Biochemist: Which surface does this nanobody cover on its target, a HEAT repeat-containing protein from Paenibacillaceae?

Target sequence: MTSREDEIDDAVMDLSKFDDDQVIQILMKVANDVSFDYMIRASAGESLAEIWLRTSSIDFIQLGSLSEVALNEALSLIKSKRISWYKTFLELFPLKVV

Starting nanobody: EVQLVESGGGLVQPGGSLRLSCAASGFTVSDYLLAWFRQAPGKEREGVSGIYPSDGRTYYADSVKGRFTISSDNAKNTVYLQMNSLRPEDTAVYYCARTNDDPDDDDEPVDPFYWGKGTLVTVSS

Predicted complex (target, then binder):
Amino acid sequence: MTSREDEIDDAVMDLSKFDDDQVIQILMKVANDVSFDYMIRASAGESLAEIWLRTSSIDFIQLGSLSEVALNEALSLIKSKRISWYKTFLELFPLKVV
Amino acid sequence: EVQLVESGGGLVQPGGSLRLSCAASGFTVSDYLLAWFRQAPGKEREGVSGIYPSDGRTYYADSVKGRFTISSDNAKNTVYLQMNSLRPEDTAVYYCARTNDDPDDDDEPVDPFYWGKGTLVTVSS
């Protein structure tokens, strides 16, 4: 990962401190844009999960639309912090879990 | 009390159509994710489709994409599943479900969903 990519990754991680719809939309776009390095996409998934956990307001359809690397990162955090959401996702999207 | 009452199941020939209804009470559908599941004899229950009635975003299992359409009528507090081009493998009991948003606690495991009683769909010639 380059120095510029490290700066982008840091910015993506810092977005988890906000919770407005524009931030959610930015994170969703980054998580699903293959032009970003996979670590940046993973960080976007983690930041989305952090926002949802902090606000107690998850969007299961958005979660299910994440690219594989972002989804795995988000699910890892959700599993550790709120197992009921993890189980709900498994019921809704059984073919997406690896 | 949260209740989900499915209706509209029945016997239909392959290639036919059915429309299922899920009448909700005890909550407002636009506050939650609503989903249809199905369980065929001898198989695990599987997700079919879901909707956030608040903004109309939907999800479909790959096996039903292009044939099934989920929708809501928020004024009637009701969710629908329009099933077209039905196949024998669609034969199942169809359940309406709402996510259970209760927080985790120590008292007992909560079911991830509130479930209806189901409606039987049989696709057979």

Structural biologist: It covers a helical patch containing the target's F60, I61, S84, K87, T88, E91 and L92, bordered by loop residues including D59, R82 and F93. Numbering is sequential along each chain, without an antibody scheme. All structures and outcomes here are computed, not measured.

Biochemist: Is Y52->L, in CDR2, predicted to give a better binder?

Structural biologist: No, a far worse one. Y52 packs against the target's D59 and I61 and hydrogen-bonds to the F60 backbone. Leucine cannot supply that bond, which may be why no reliable pose emerges.

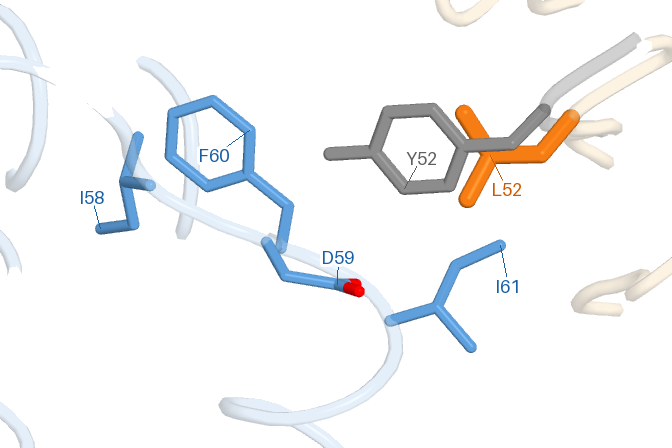
Y52->L near target D59, F60 and I61, with the old side chain gray, the new one orange and target residues blue. Only one of the repeated predictions is pictured each time, with dashes for its possible hydrogen bonds; only those that persist from model to model count as bonds in the text.

Biochemist: How would Y52->N together with D104->S, in CDR3, change engagement?

Structural biologist: Predicted engagement weakens sharply, with no dependable pose. Besides removing the tyrosine, this candidate shortens D104, which hydrogen-bonds to the target's S84 and the I83 backbone. Either edit could be responsible.

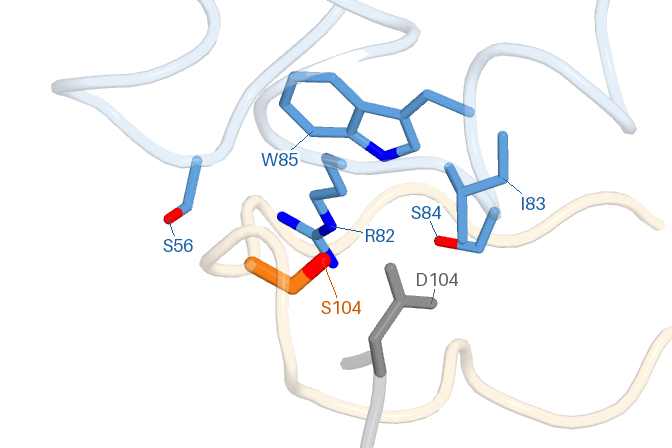
D104->S near target R82, I83 and S84, with the variant overlaid on the earlier pose.

Biochemist: What is the expected outcome of Y52->N alone?

Structural biologist: Binding is likely much impaired, again without a convincing pose, so this edit suffices for the damage. Asparagine can hydrogen-bond but probably lacks tyrosine's reach and packing surface. The starting design remains the current lead.

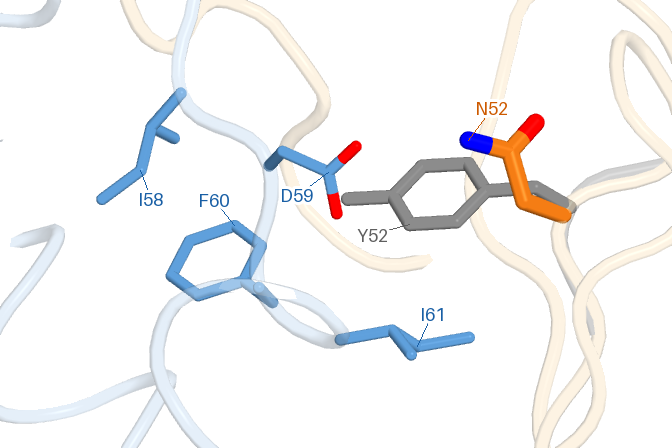
Y52->N near target D59, F60 and I61, overlaid on the earlier pose.

Biochemist: Does P112->R, in CDR3, undermine what the current lead does well?

Structural biologist: No, it is predicted to build on it, and becomes the current lead. Like proline, arginine packs against the target's K87 and T88, but it adds a salt bridge to E91. That plausibly outweighs the like charge of nearby K87. Elsewhere, the binder's F37 gains target L92, while T99, D101 and D104 lose contacts with target F60, R82 and I83, respectively.

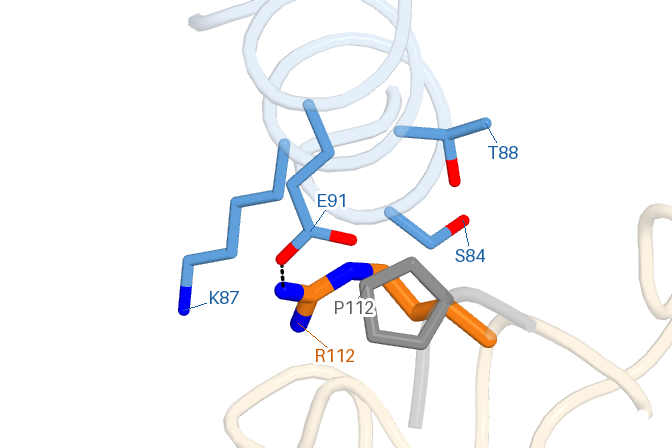
P112->R beside target S84, K87, T88 and E91.

Biochemist: In what direction, if any, would T58->M in CDR2 move binding?

Structural biologist: Downward, in the prediction. Both side chains only graze the target's I61, and the binder's R112 no longer sits close to target K87. These contacts don't explain the decline.

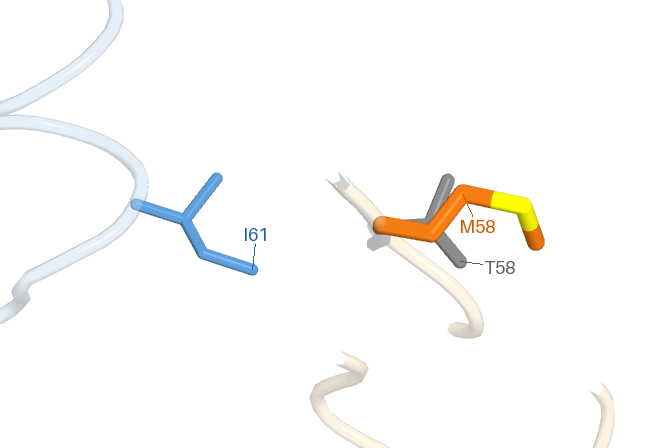
T58->M near target I61.

Biochemist: Is the G50->L candidate, also in CDR2, predicted to bind better?

Structural biologist: No, comparably. Glycine hardly reaches the target's I61, whereas leucine nestles against I61, L92 and F93. However, the binder's Y59 loses its packing with L92, so the gain may be offset. Glycine stays.

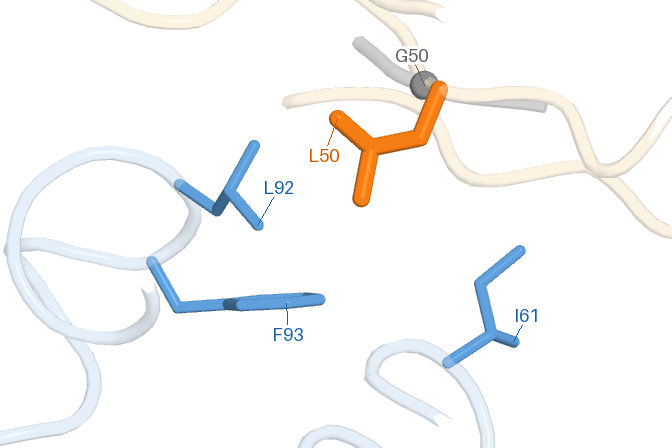
G50->L beside target I61, L92 and F93.

Biochemist: What would R112->W do to engagement?

Structural biologist: It weakens modelled engagement. The binder adopts a different pose, with tryptophan against the target's P94 and V98 and hydrogen-bonded to the V97 backbone. Those contacts apparently don't replace arginine's salt bridge to E91 and packing along K87 and T88.

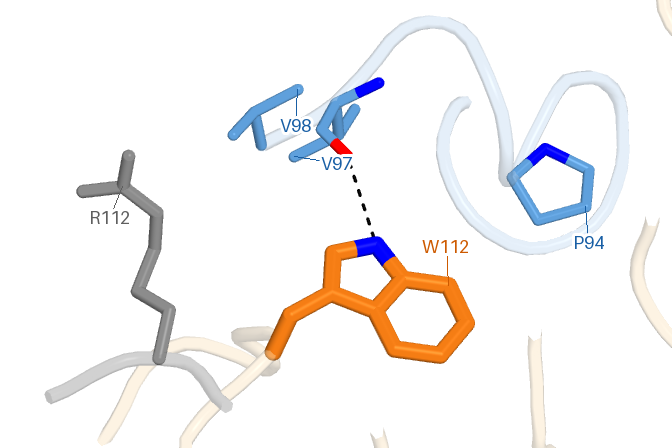
R112->W near target P94, V97 and V98, with the old binder overlaid on the new pose.

Biochemist: How should R57->Y, in CDR2, compare with the current lead?

Structural biologist: Binding is likely severely impaired. R57 forms a salt bridge with the target's D59 and rests against I61. The tyrosine candidate has no trustworthy pose, perhaps because a broad, rigid ring fits poorly here.

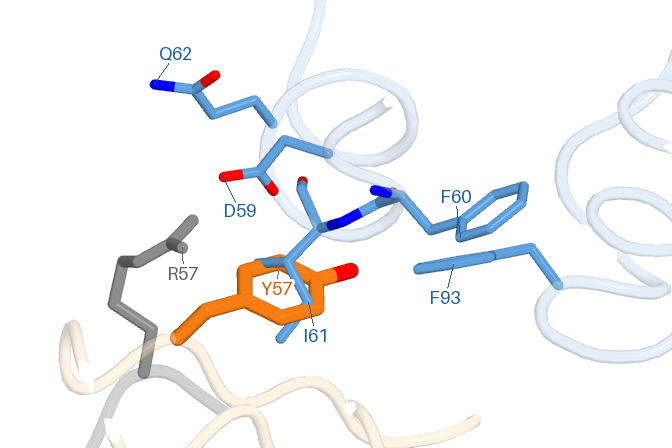
R57->Y near target D59, I61 and Q62, overlaid on the earlier pose.

Biochemist: Would F113->W, in CDR3, undercut the current lead?

Structural biologist: Yes, predicted binding falls. Phenylalanine lies against the target's T88, E91 and L92. Tryptophan keeps T88 and hydrogen-bonds to E91, but both it and the binder's L33 lose L92. Covering that hydrophobic residue seems worth more than the new bond.

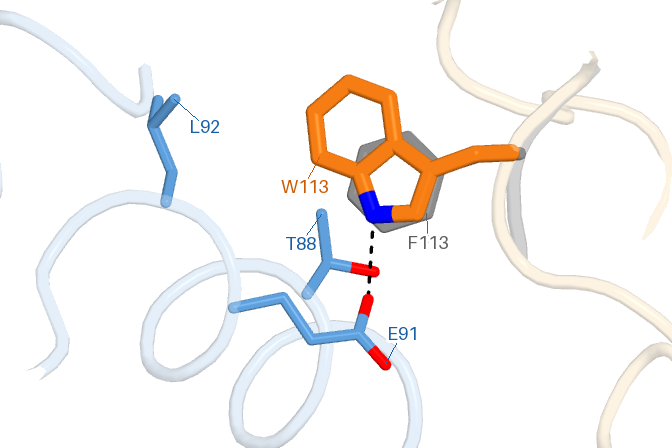
F113->W beside target T88, E91 and L92.

Biochemist: Which way would Y59->R, in CDR2, move binding?

Structural biologist: Steeply downward, by prediction, leaving no credible pose. Y59 covers the target's I61, L92 and F93, a hydrophobic cluster that probably suits an aromatic ring much better than a charged group.

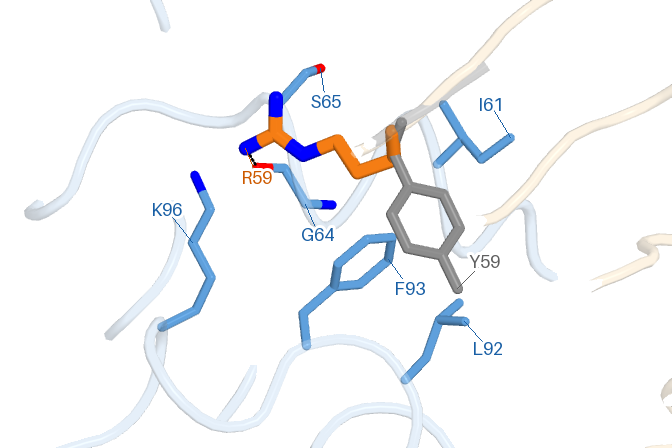
Y59->R near target I61, L92, F93 and K96.

Biochemist: Is R57->S predicted to make the better binder?

Structural biologist: Yes, and it becomes the current lead. Serine gives up the salt bridge to the target's D59 and only brushes I61, while the binder's D55 now sits near the like-charged D59. Those contacts don't explain the gain. The bridge appears dispensable, so tyrosine's problem was more likely its shape.

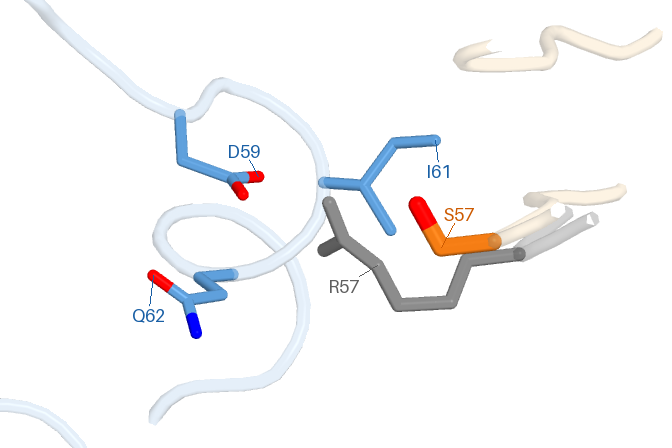
R57->S near target D59, I61 and Q62.

Biochemist: How would P103->A, in CDR3, alter engagement?

Structural biologist: It strengthens predicted engagement and is carried forward. Proline skims the target's R82 and alanine skims S84, but the binder's D105 now packs against I83. Removing proline's backbone constraint may let the loop settle better.

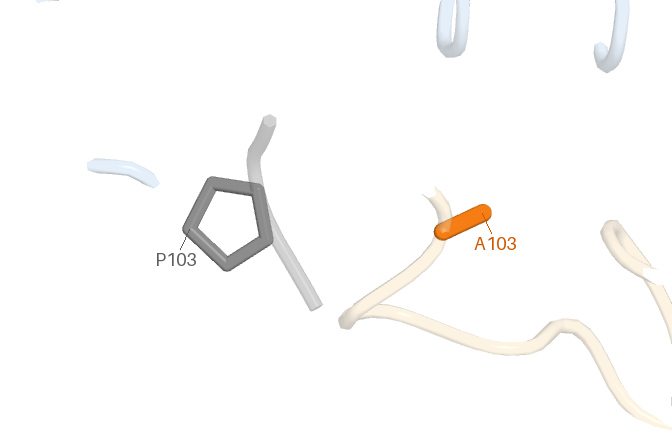
P103->A with the old binder overlaid on the new pose and no target residue close enough to draw.

Biochemist: What is expected of D101->I, in the same loop?

Structural biologist: Binding is likely far poorer than the current lead's, with no reliable pose. D101 makes only a glancing contact with the target's R82, so lost contacts hardly account for this. The edit may disturb the loop's shape in this sequence.

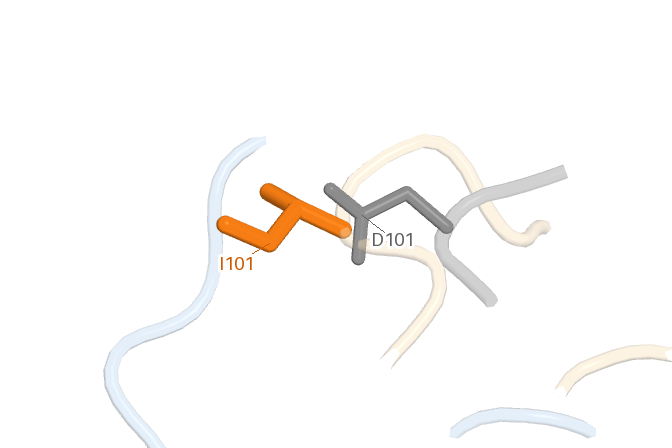
D101->I overlaid on the earlier pose, with no target residue close enough to draw.

Biochemist: Does T58->I compromise the current lead?

Structural biologist: Yes, heavily in the prediction, and no dependable pose remains. The binder's T58 scarcely meets target I61, so the cause is unclear. Together with methionine, this suggests that larger hydrophobic side chains are unwelcome here.

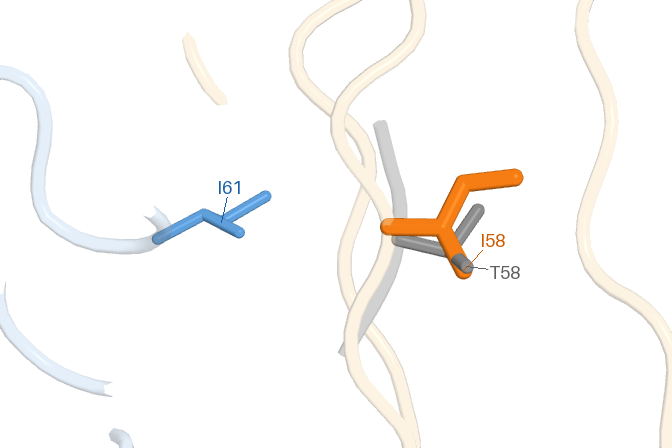
T58->I near target I61.

Biochemist: Where would T99->V plus D101->I, both in CDR3, take binding?

Structural biologist: Upward, as modelled, and the pair joins the current lead. T99 only grazes the target's F60 and T88, whereas valine packs against F60 and L92. I101 now packs against target I58, and its backbone hydrogen-bonds to R82 and W85. Since D101->I alone does so poorly, valine may seat the loop so that isoleucine fits. T99->V has no solo candidate, so its independent effect is unknown.

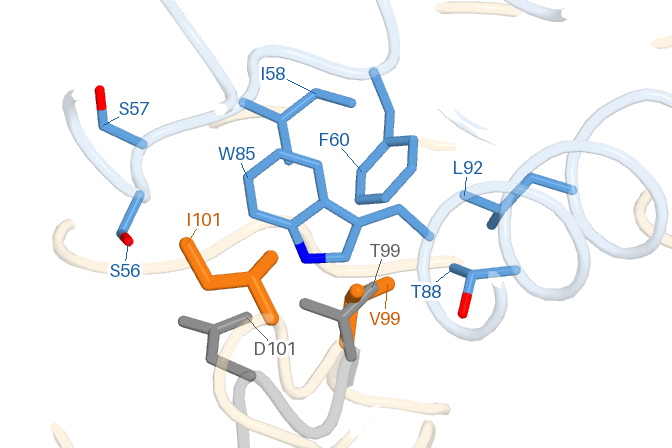
T99->V and D101->I near target I58, F60, W85, T88 and L92.

Biochemist: Is T58->S in CDR2, with D106->S in CDR3, predicted to bind better?

Structural biologist: No, about equally, so neither edit is kept. Serine at binder position 58 brushes target I61 just as threonine does, and neither residue at 106 makes a lasting target contact. A small polar residue at 58 seems tolerated, at least in this pairing.

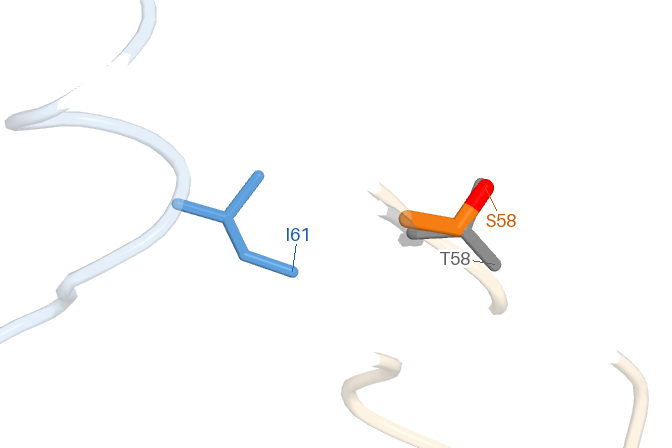
T58->S near target I61.

Biochemist: Which design is best overall?

Structural biologist: The one carrying R57->S, T99->V, D101->I, P103->A and P112->R. It is predicted to bind far better than the start, with a confidently modelled interface.

Final nanobody: EVQLVESGGGLVQPGGSLRLSCAASGFTVSDYLLAWFRQAPGKEREGVSGIYPSDGSTYYADSVKGRFTISSDNAKNTVYLQMNSLRPEDTAVYYCARVNIDADDDDEPVDRFYWGKGTLVTVSS

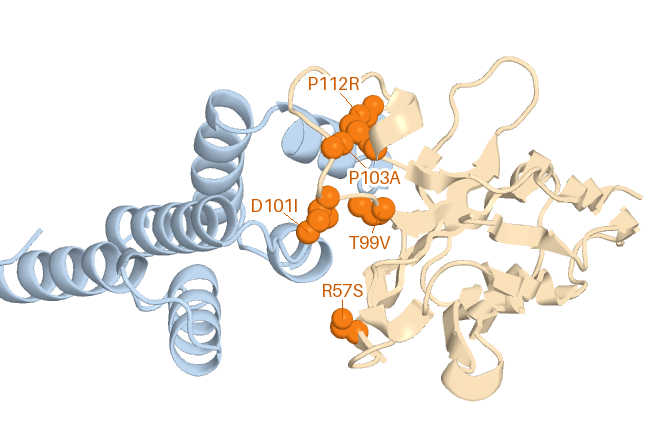
The final complex, with the target pale blue, the binder pale orange and side chains that differ from the start as orange spheres.

Biochemist: What does this target want from a binder?

Structural biologist: The predictions favor hydrophobic cover over the target's F60, I61, L92 and F93. The binder's Y52, Y59 and F113 provide aromatic surfaces, with the tyrosines also hydrogen-bonding to target backbone, while L33 and F37 add packing. In CDR3, they favor V99 and I101 together, reaching target F60, L92 and I58, and arginine at 112 to pair with target E91. Small residues suit binder positions 57 and 103, where serine rests against target I61 and the alanine backbone hydrogen-bonds to S84.

On the binder, the predictions argue against leucine or asparagine at 52, tyrosine at 57, larger hydrophobic residues at 58, arginine at 59, tryptophan at 112 or 113, and isoleucine at 101 without valine at 99.